An arginine beside a short glycine-valine-glycine loop is the landmark of this site on Thermotoga maritima acylphosphatase. It sits in a helix that also presents aromatic and other basic side chains, and a pair of tyrosines at the target's C-terminus completes the surface.

Target sequence: MKALKIRVEGIVQGVGFRYFTRRVAKSLGVKGYVMNMDDGSVFIHAEGDENALRRFLNEVAKGPPAAVVTNVSVEETTPEGYEDFTIKYY

The starting design was a 92-residue minibinder: MSAEERYVKILEELEEVAYKGYVSSSEARAIEREARSLAREVRELVRRGEAPPEIRSVAKSVNILKQLVKRSHPRLYSALEELVAAAELVPQ

In silico complex, binder last:
């Protein structure tokens, strides 16, 4: 079990990015959350096994059809024990 | 279901619309009804001094996403405008 903090930059808000992220996470068994940041980026906390997280990152870097992902920053962190993957709005 | 949770549910529906690039007329009417009902609830909560401040935060996302339906579903757009306006009455 590993955990990642992921920051996604580009044209990534208002394009269904959070819905896309949750769909990918659920299909791969990744837990955590996604939220929009005030600076226009998307933040993700993702927990899962290494192979699931690698696949998750590959999909996030592509983004949904309307997104333009220009940068993805990743930092390893400590798992917090999330049991689902949710969208946070506050 | 709390007003916050209802707001989040509408937002999730709009995020799906943004992802798909399409919403059916029946789905749009359902979201419209939800949005108008929630706007009334939010205004009542504000009148009673009971509106949680988190409603303003969620409304920012709805304010952005409503543009997706402005041309195609003007009644839904109007309902979402009403909902955002109600949320803007919530004190920070």
């Amino acid at each position: 079990m590993k955990a990642l903090k992921i920051r996604v930059e580009g044209i990534v808000q208002g394009v269904g990015f959070r819905y896309f992220t949750r769909r990918v996470a659920k299909s791969l068994g990744v837990k955590g959350y996604v939220m929009n940041m005030d600076d226009g980026s998307v933040f993700i906390h993702a927990e899962g096994d290494e192979n699931a997280l690698r696949r998750f990152l590959n999909e996030v870097a592509k983004g949904p059809p309307a997104a333009v992902v220009t940068n993805v920053s990743v930092e390893e962190t400590t798992p917090e024990g999330y049991e689902d993957f949710t969208i946070k709005y506050y | 279901m709390s007003a916050e949770e209802r707001y989040v549910k509408i937002l999730e529906e709009l995020e799906e619309v943004a992802y798909k690039g399409y919403v059916s007329s029946s789905e749009a009417r359902a979201i419209e009804r939800e949005a108008r009902s929630l706007a009334r609830e939010v205004r009542e909560l504000v009148r009673r001094g009971e509106a949680p401040p988190e409603i303003r935060s969620v409304a920012k996302s709805v304010n952005i996403l409503k543009q997706l339906v402005k041309r195609s579903h003007p009644r839904l757009y109007s309902a979402l405008e009403e909902l955002v306006a109600a949320a803007e009455l919530v004190p920070q």

All structures and binding effects described here came from computation, and none was measured.

The starting binder engaged the target through helices 1 and 3. Along helix 1, V8, L11 and E12 lay against target Y89, while E12 and E15 formed salt bridges with target R22 and R18, respectively. Binder E16, A18 and Y19 covered the surface around target V15, Y19 and F20 (both chains have a Y19). Helix 3 reached target Y90, R18 and G14. Each trial was compared with the parent sequence, meaning the best design up to that point.

The first trial, E16Y, left predicted affinity about where it was. The glutamate in binder helix 1 had rested against target Y19, and the tyrosine did the same. An aromatic ring found no additional partner there, and the parent sequence kept E16.

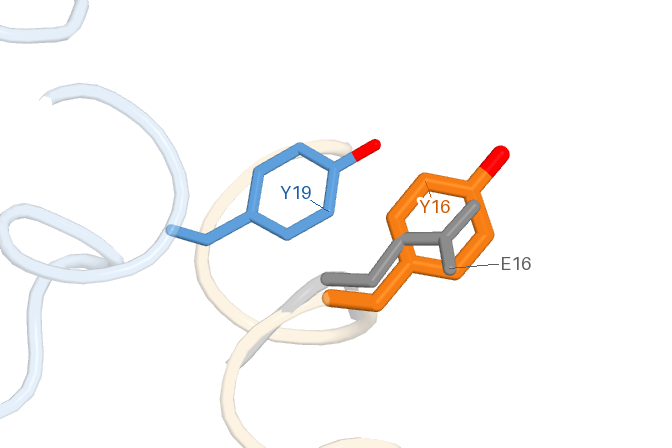
E16Y beside target Y19, with the old side chain in gray, the new one in orange and target residues in blue. Here and below, any dashes link polar atoms that lie close in one sampled model; a bond that most other predictions lack is treated as absent in the text.

S61L amounted to a large downgrade in modelled binding. The serine in binder helix 3 had hydrogen-bonded to target R18, and with leucine the binder could not be placed reliably on the target. Leucine cannot make that side-chain bond, and it may also have been too long for the space.

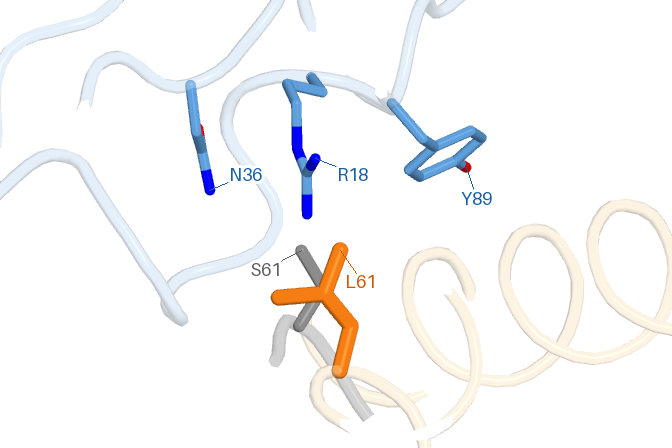
S61L with target R18, N36 and Y89.

With E15D, the binder was predicted to bind far better. The shorter acid in helix 1 kept the salt bridge and packing with target R18, and added packing and a hydrogen bond with target Y89. Binder V58 also came into contact with that tyrosine. Removing a methylene apparently put the carboxylate where it could serve both target residues. The change was carried forward.

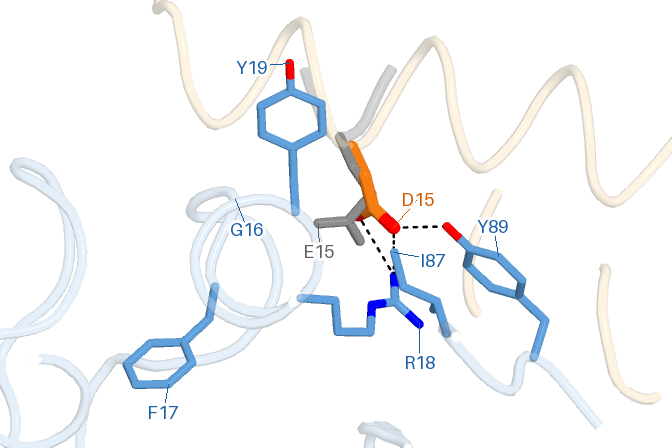
E15D with target G16, F17, R18, Y19, I87 and Y89.

Computed against this new parent sequence, S61V came out flat for binding. Valine traded the hydrogen bond to target R18 for packing against target Y89. Elsewhere, hydrogen bonds to target Y89 and Y90 appeared, while binder A18, E54 and V58 lost contact with target V15, Y90 and Y89, respectively. The gains and losses may have cancelled, which suggested that a compact residue could manage without the hydroxyl. S61 stayed.

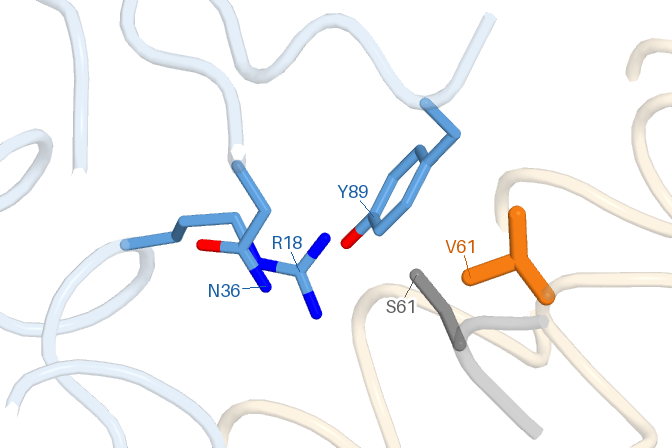
S61V near target R18, N36 and Y89.

D15Y strongly disfavored complex formation in the prediction. The binder's aspartate had linked target R18 and Y89, and the tyrosine variant yielded no trustworthy complex. Losing the charge opposite the arginine was a plausible cause, perhaps compounded by the bulk of the ring.

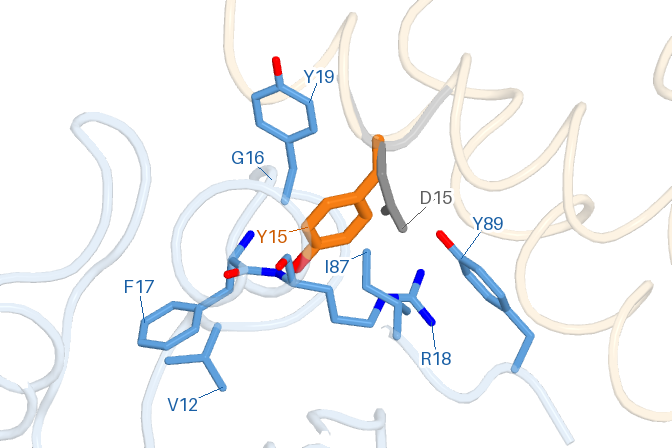
D15Y laid onto the earlier design's pose, with target residues including R18, Y19 and Y89.

L11Q weakened predicted affinity for the target. Glutamine in helix 1 still touched target Y89, as leucine had, but binder D15 lost its packing against that ring. A long polar side chain may have unsettled the fit around the tyrosine, and the change was dropped.

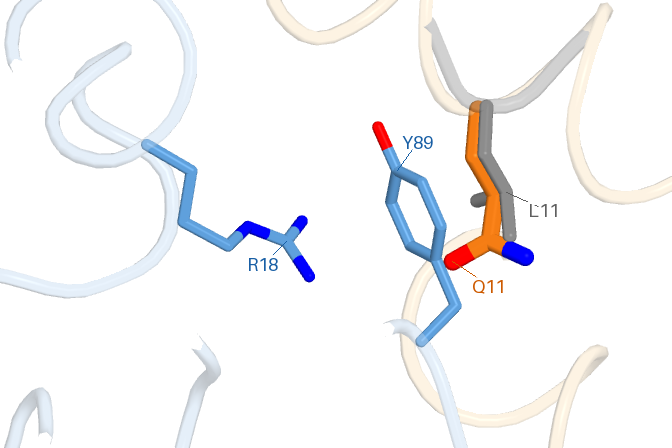
L11Q beside target R18 and Y89.

Y19I was a major downgrade to modelled binding. The binder's tyrosine in helix 1 had spread across target Y19, F20, R23 and P64, whereas isoleucine gave no dependable binding arrangement. A flat ring suits a patch of aromatics, proline and arginine, and a shorter, branched side chain probably could not cover it.

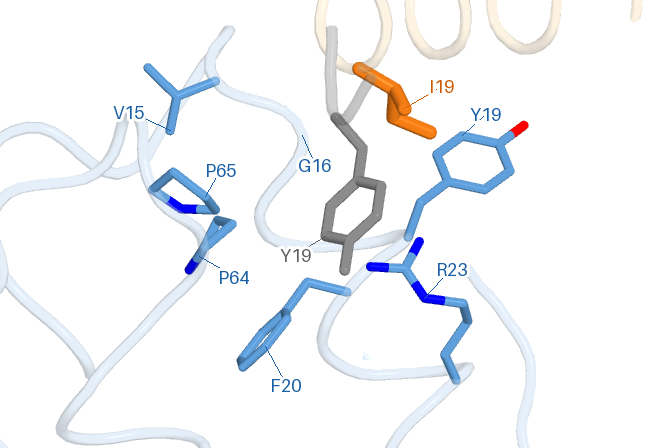
Binder Y19I with target residues including Y19, F20, R23 and P64.

With L65D in place, the binder was expected to bind worse. Leucine in helix 3 had only grazed target G14 and R18, and aspartate grazed G14 alone. Binder S61 gained a backbone hydrogen bond with target R18, but binder V58 came away from target Y89. The new carboxylate formed no salt bridge, so it may have given up some hydration for little return. L65 stayed.

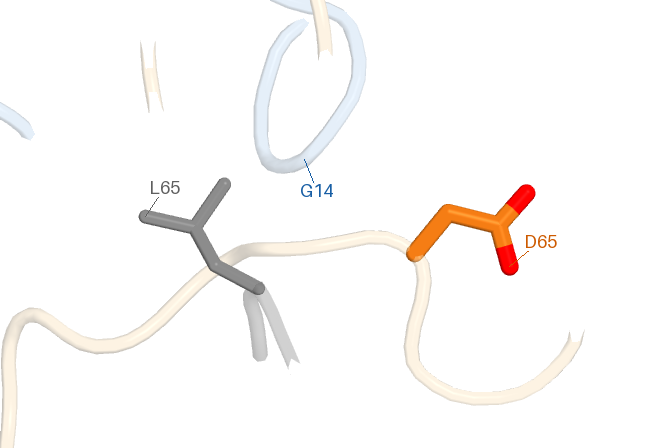
L65D near target G14, with the old binder laid onto the new pose.

For A18W, the computed outcome against the parent sequence was strongly negative. Alanine in helix 1 had sat against target V15, in the glycine-flanked loop, and the tryptophan variant had no reliable placement. The helix presumably passed too close to that loop to admit an indole.

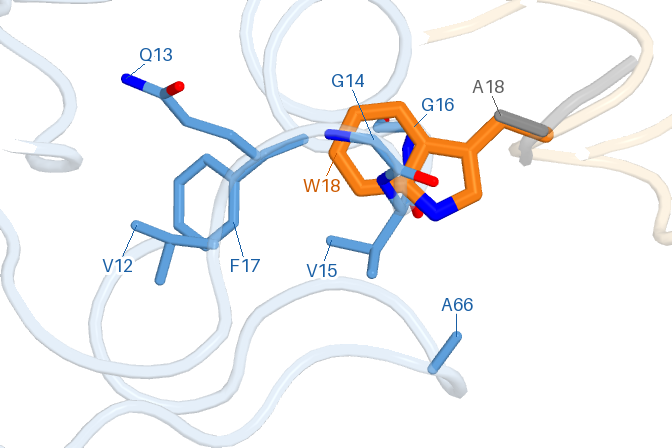
A18W laid onto the earlier design's pose, with target residues including G14, V15 and G16.

E12D likely disfavored complex formation, going by the prediction. The shorter acid in helix 1 kept the salt bridge to target R22 and replaced packing against target Y89 with hydrogen bonding. Binder D15 also lost its packing against that ring. The polar contacts apparently did not repay the looser fit, so the same shortening that had helped at position 15 was rejected here.

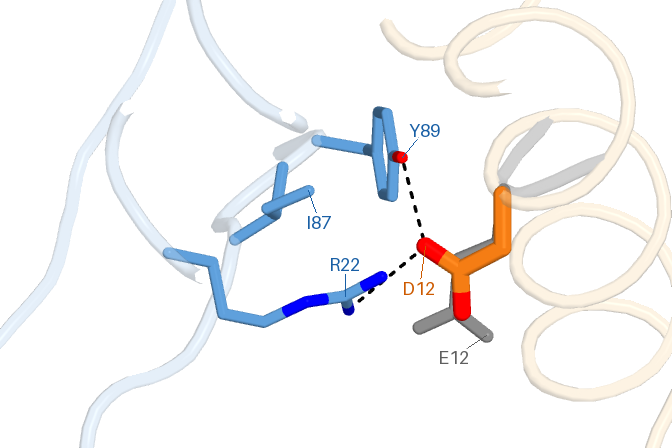
E12D with target R22, I87 and Y89.

A18V left predicted affinity essentially as it was. Valine kept the contact with target V15, binder L11 and E12 gained backbone hydrogen bonds with target Y89, and binder Y19 reached target G16. Against that, binder K60 lost a salt bridge to target D38, S61 its bond to target R18, and V58 its contact with target Y89. The interface seemed to absorb a slightly larger residue by shifting, and A18 was retained.

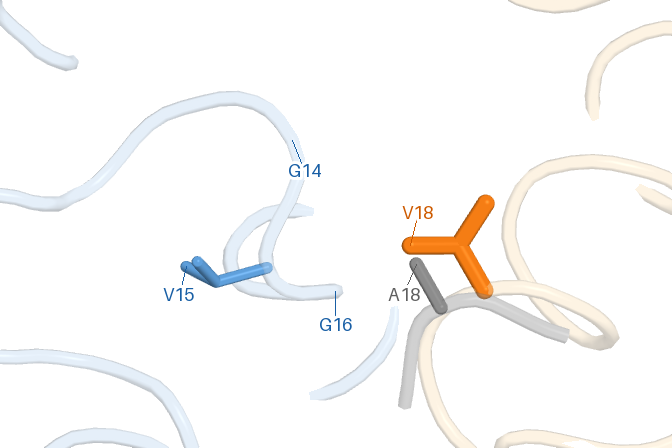
A18V beside target G14, V15 and G16.

Y19V came out as a steep downgrade to predicted binding. The binder's ring had covered the patch around target F20 and P64, and no convincing complex emerged with valine. Together with the isoleucine result, this suggested that hydrophobicity alone was insufficient and that reach or shape mattered.

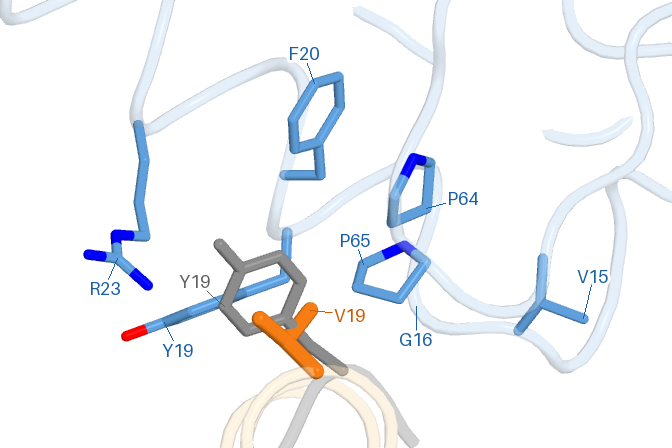
Binder Y19V with target residues including Y19, F20, R23 and P64.

Once D15A was made, the binder was predicted to bind far worse. Alanine could supply neither the salt bridge to target R18 nor the side-chain hydrogen bond to target Y89, and its binding geometry was left uncertain. Since small and large neutral replacements had both fared badly, the carboxylate itself was probably what counted.

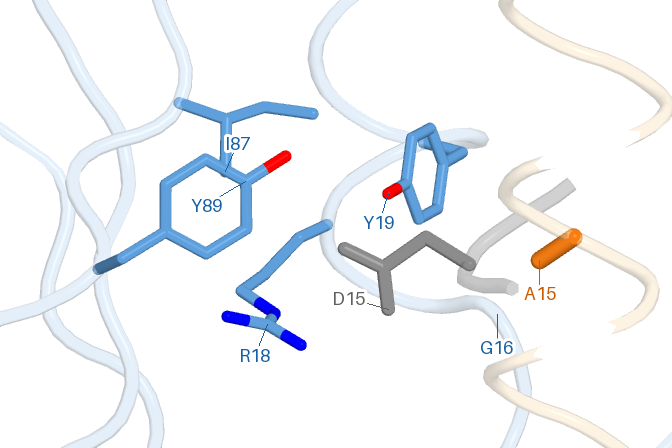
D15A with target G16, R18, Y19, I87 and Y89.

The computed comparison of L68K with the parent sequence was flat for binding. Leucine in helix 3 had just brushed target G14, and lysine made similarly faint contact with target G14 and V15. The position seemed peripheral enough to tolerate a flexible charged residue, but the change was not kept.

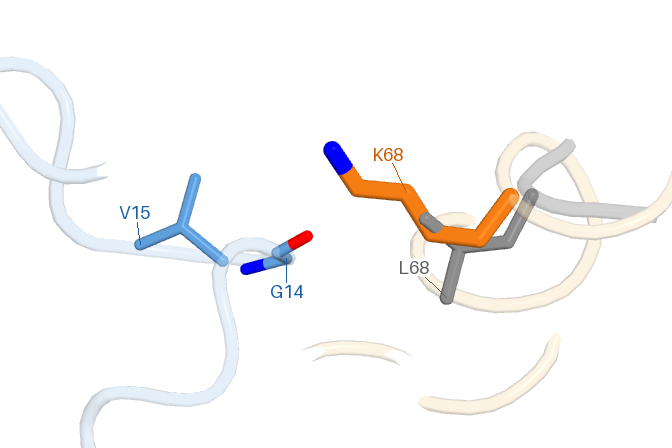
L68K near target G14 and V15.

E12F was predicted to disfavor complex formation. Phenylalanine lay against target Y19, R22 and I87 and had a backbone hydrogen bond with target Y89, but glutamate's salt bridge to R22 and packing against Y89 were gone. The broader nonpolar contact apparently did not compensate. Taken with E12D, this pointed to a need for both charge and length.

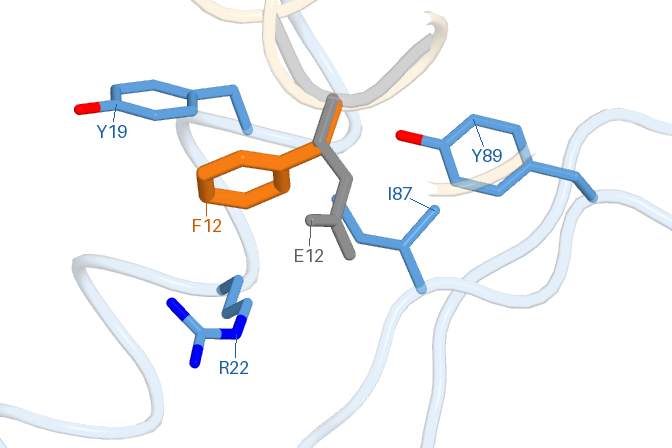
E12F with target Y19, R22, I87 and Y89.

E4L greatly improved predicted affinity for the target. Glutamate near the start of helix 1 had hardly reached target Y90, whereas leucine settled against it. A nonpolar side chain probably made a better partner for the ring of this terminal tyrosine. The change joined E15D in the parent sequence.

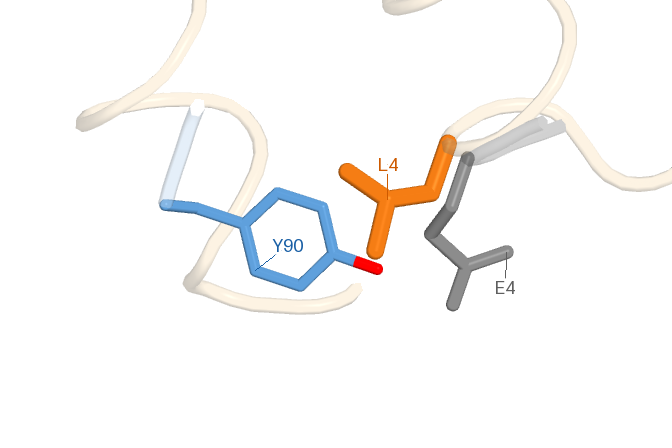
E4L beside target Y90.

L4F was a large downgrade to computed binding. Phenylalanine still contacted target Y90, but binder V8, E54 and V58 all lost their hold on it. The larger, more rigid group may have displaced the tyrosine from its seat between helices 1 and 3. L4 stayed.

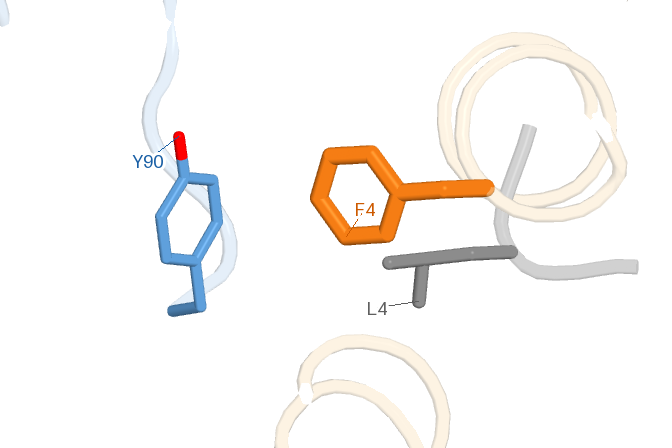
L4F beside target Y90.

With A18R, the binder was expected to bind far worse. Alanine's close contact with target V15 gave way to a complex that could not be modelled with confidence. As with tryptophan, size was the likely problem, and a positive charge near target R18 may have added to it.

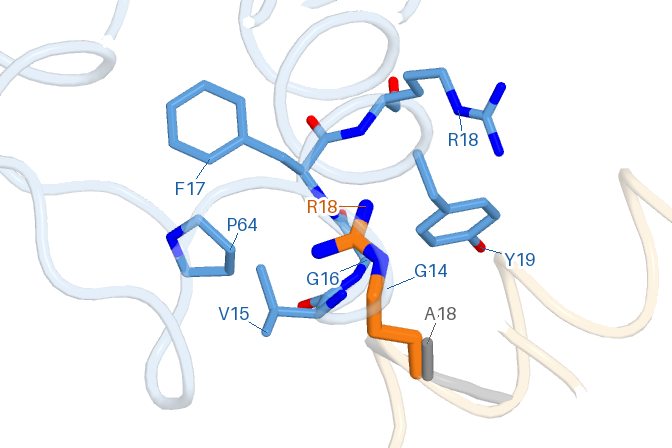
A18R laid onto the earlier design's pose, with target residues including V15, G16 and R18.

Computed against the parent sequence, L11A was positive for binding. Alanine still touched target Y89, binder S61 gained contact with the same ring, and binder S57 met target Y90. Binder D15 lost its packing against target R18 but kept the salt bridge. Trimming the leucine may have let the terminal tyrosines settle closer to helix 3, and the change was kept.

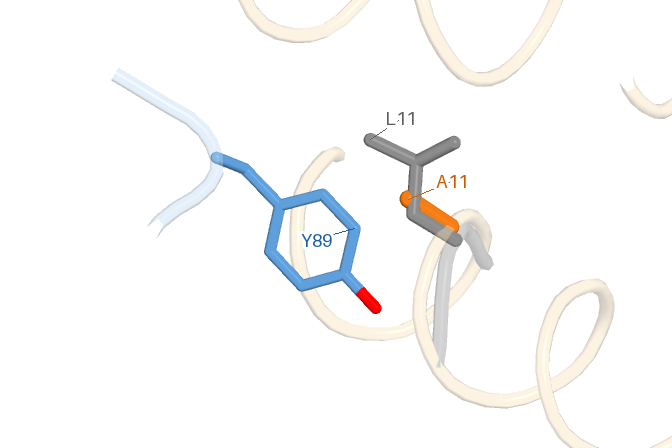
L11A beside target Y89.

The best design overall was E4L/L11A/E15D, which had a confidently modelled interface and was predicted to bind far better than the start. Its sequence was: MSALERYVKIAEELDEVAYKGYVSSSEARAIEREARSLAREVRELVRRGEAPPEIRSVAKSVNILKQLVKRSHPRLYSALEELVAAAELVPQ

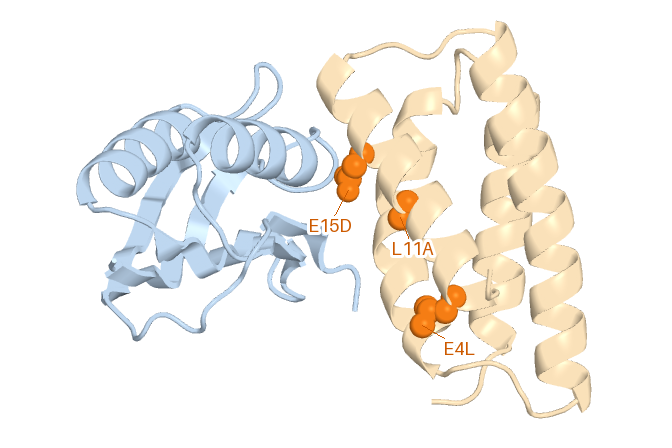
The whole final complex, with the target in pale blue, the binder in pale orange and the side chains changed by E4L/L11A/E15D as orange spheres.

For this target, the predictions favored acids of particular lengths opposite the arginines. Aspartate at binder position 15 joined target R18 to Y89, while glutamate at position 12 paired with target R22 and lay against Y89. They also favored keeping the binder's tyrosine at position 19 over target Y19, F20, R23 and P64, and a small residue, alanine or valine, at position 18 against target V15.

Around target Y89 and Y90, the preference was for nonpolar side chains that left room for both binder helices to take part: leucine at position 4 and alanine at 11, alongside V8 and V58. Binder position 61 accepted serine or valine, and positions 16 and 68 were indifferent to the changes tried.

What the predictions argued against was removing the acid at binder position 12 or 15, shortening it at 12, replacing the ring at 19 with a branched aliphatic group, or placing glutamine at 11 or aspartate at 65. Excess bulk was a recurring hazard, with phenylalanine at 4, tryptophan or arginine at 18, and leucine at 61 each carrying a heavy predicted cost.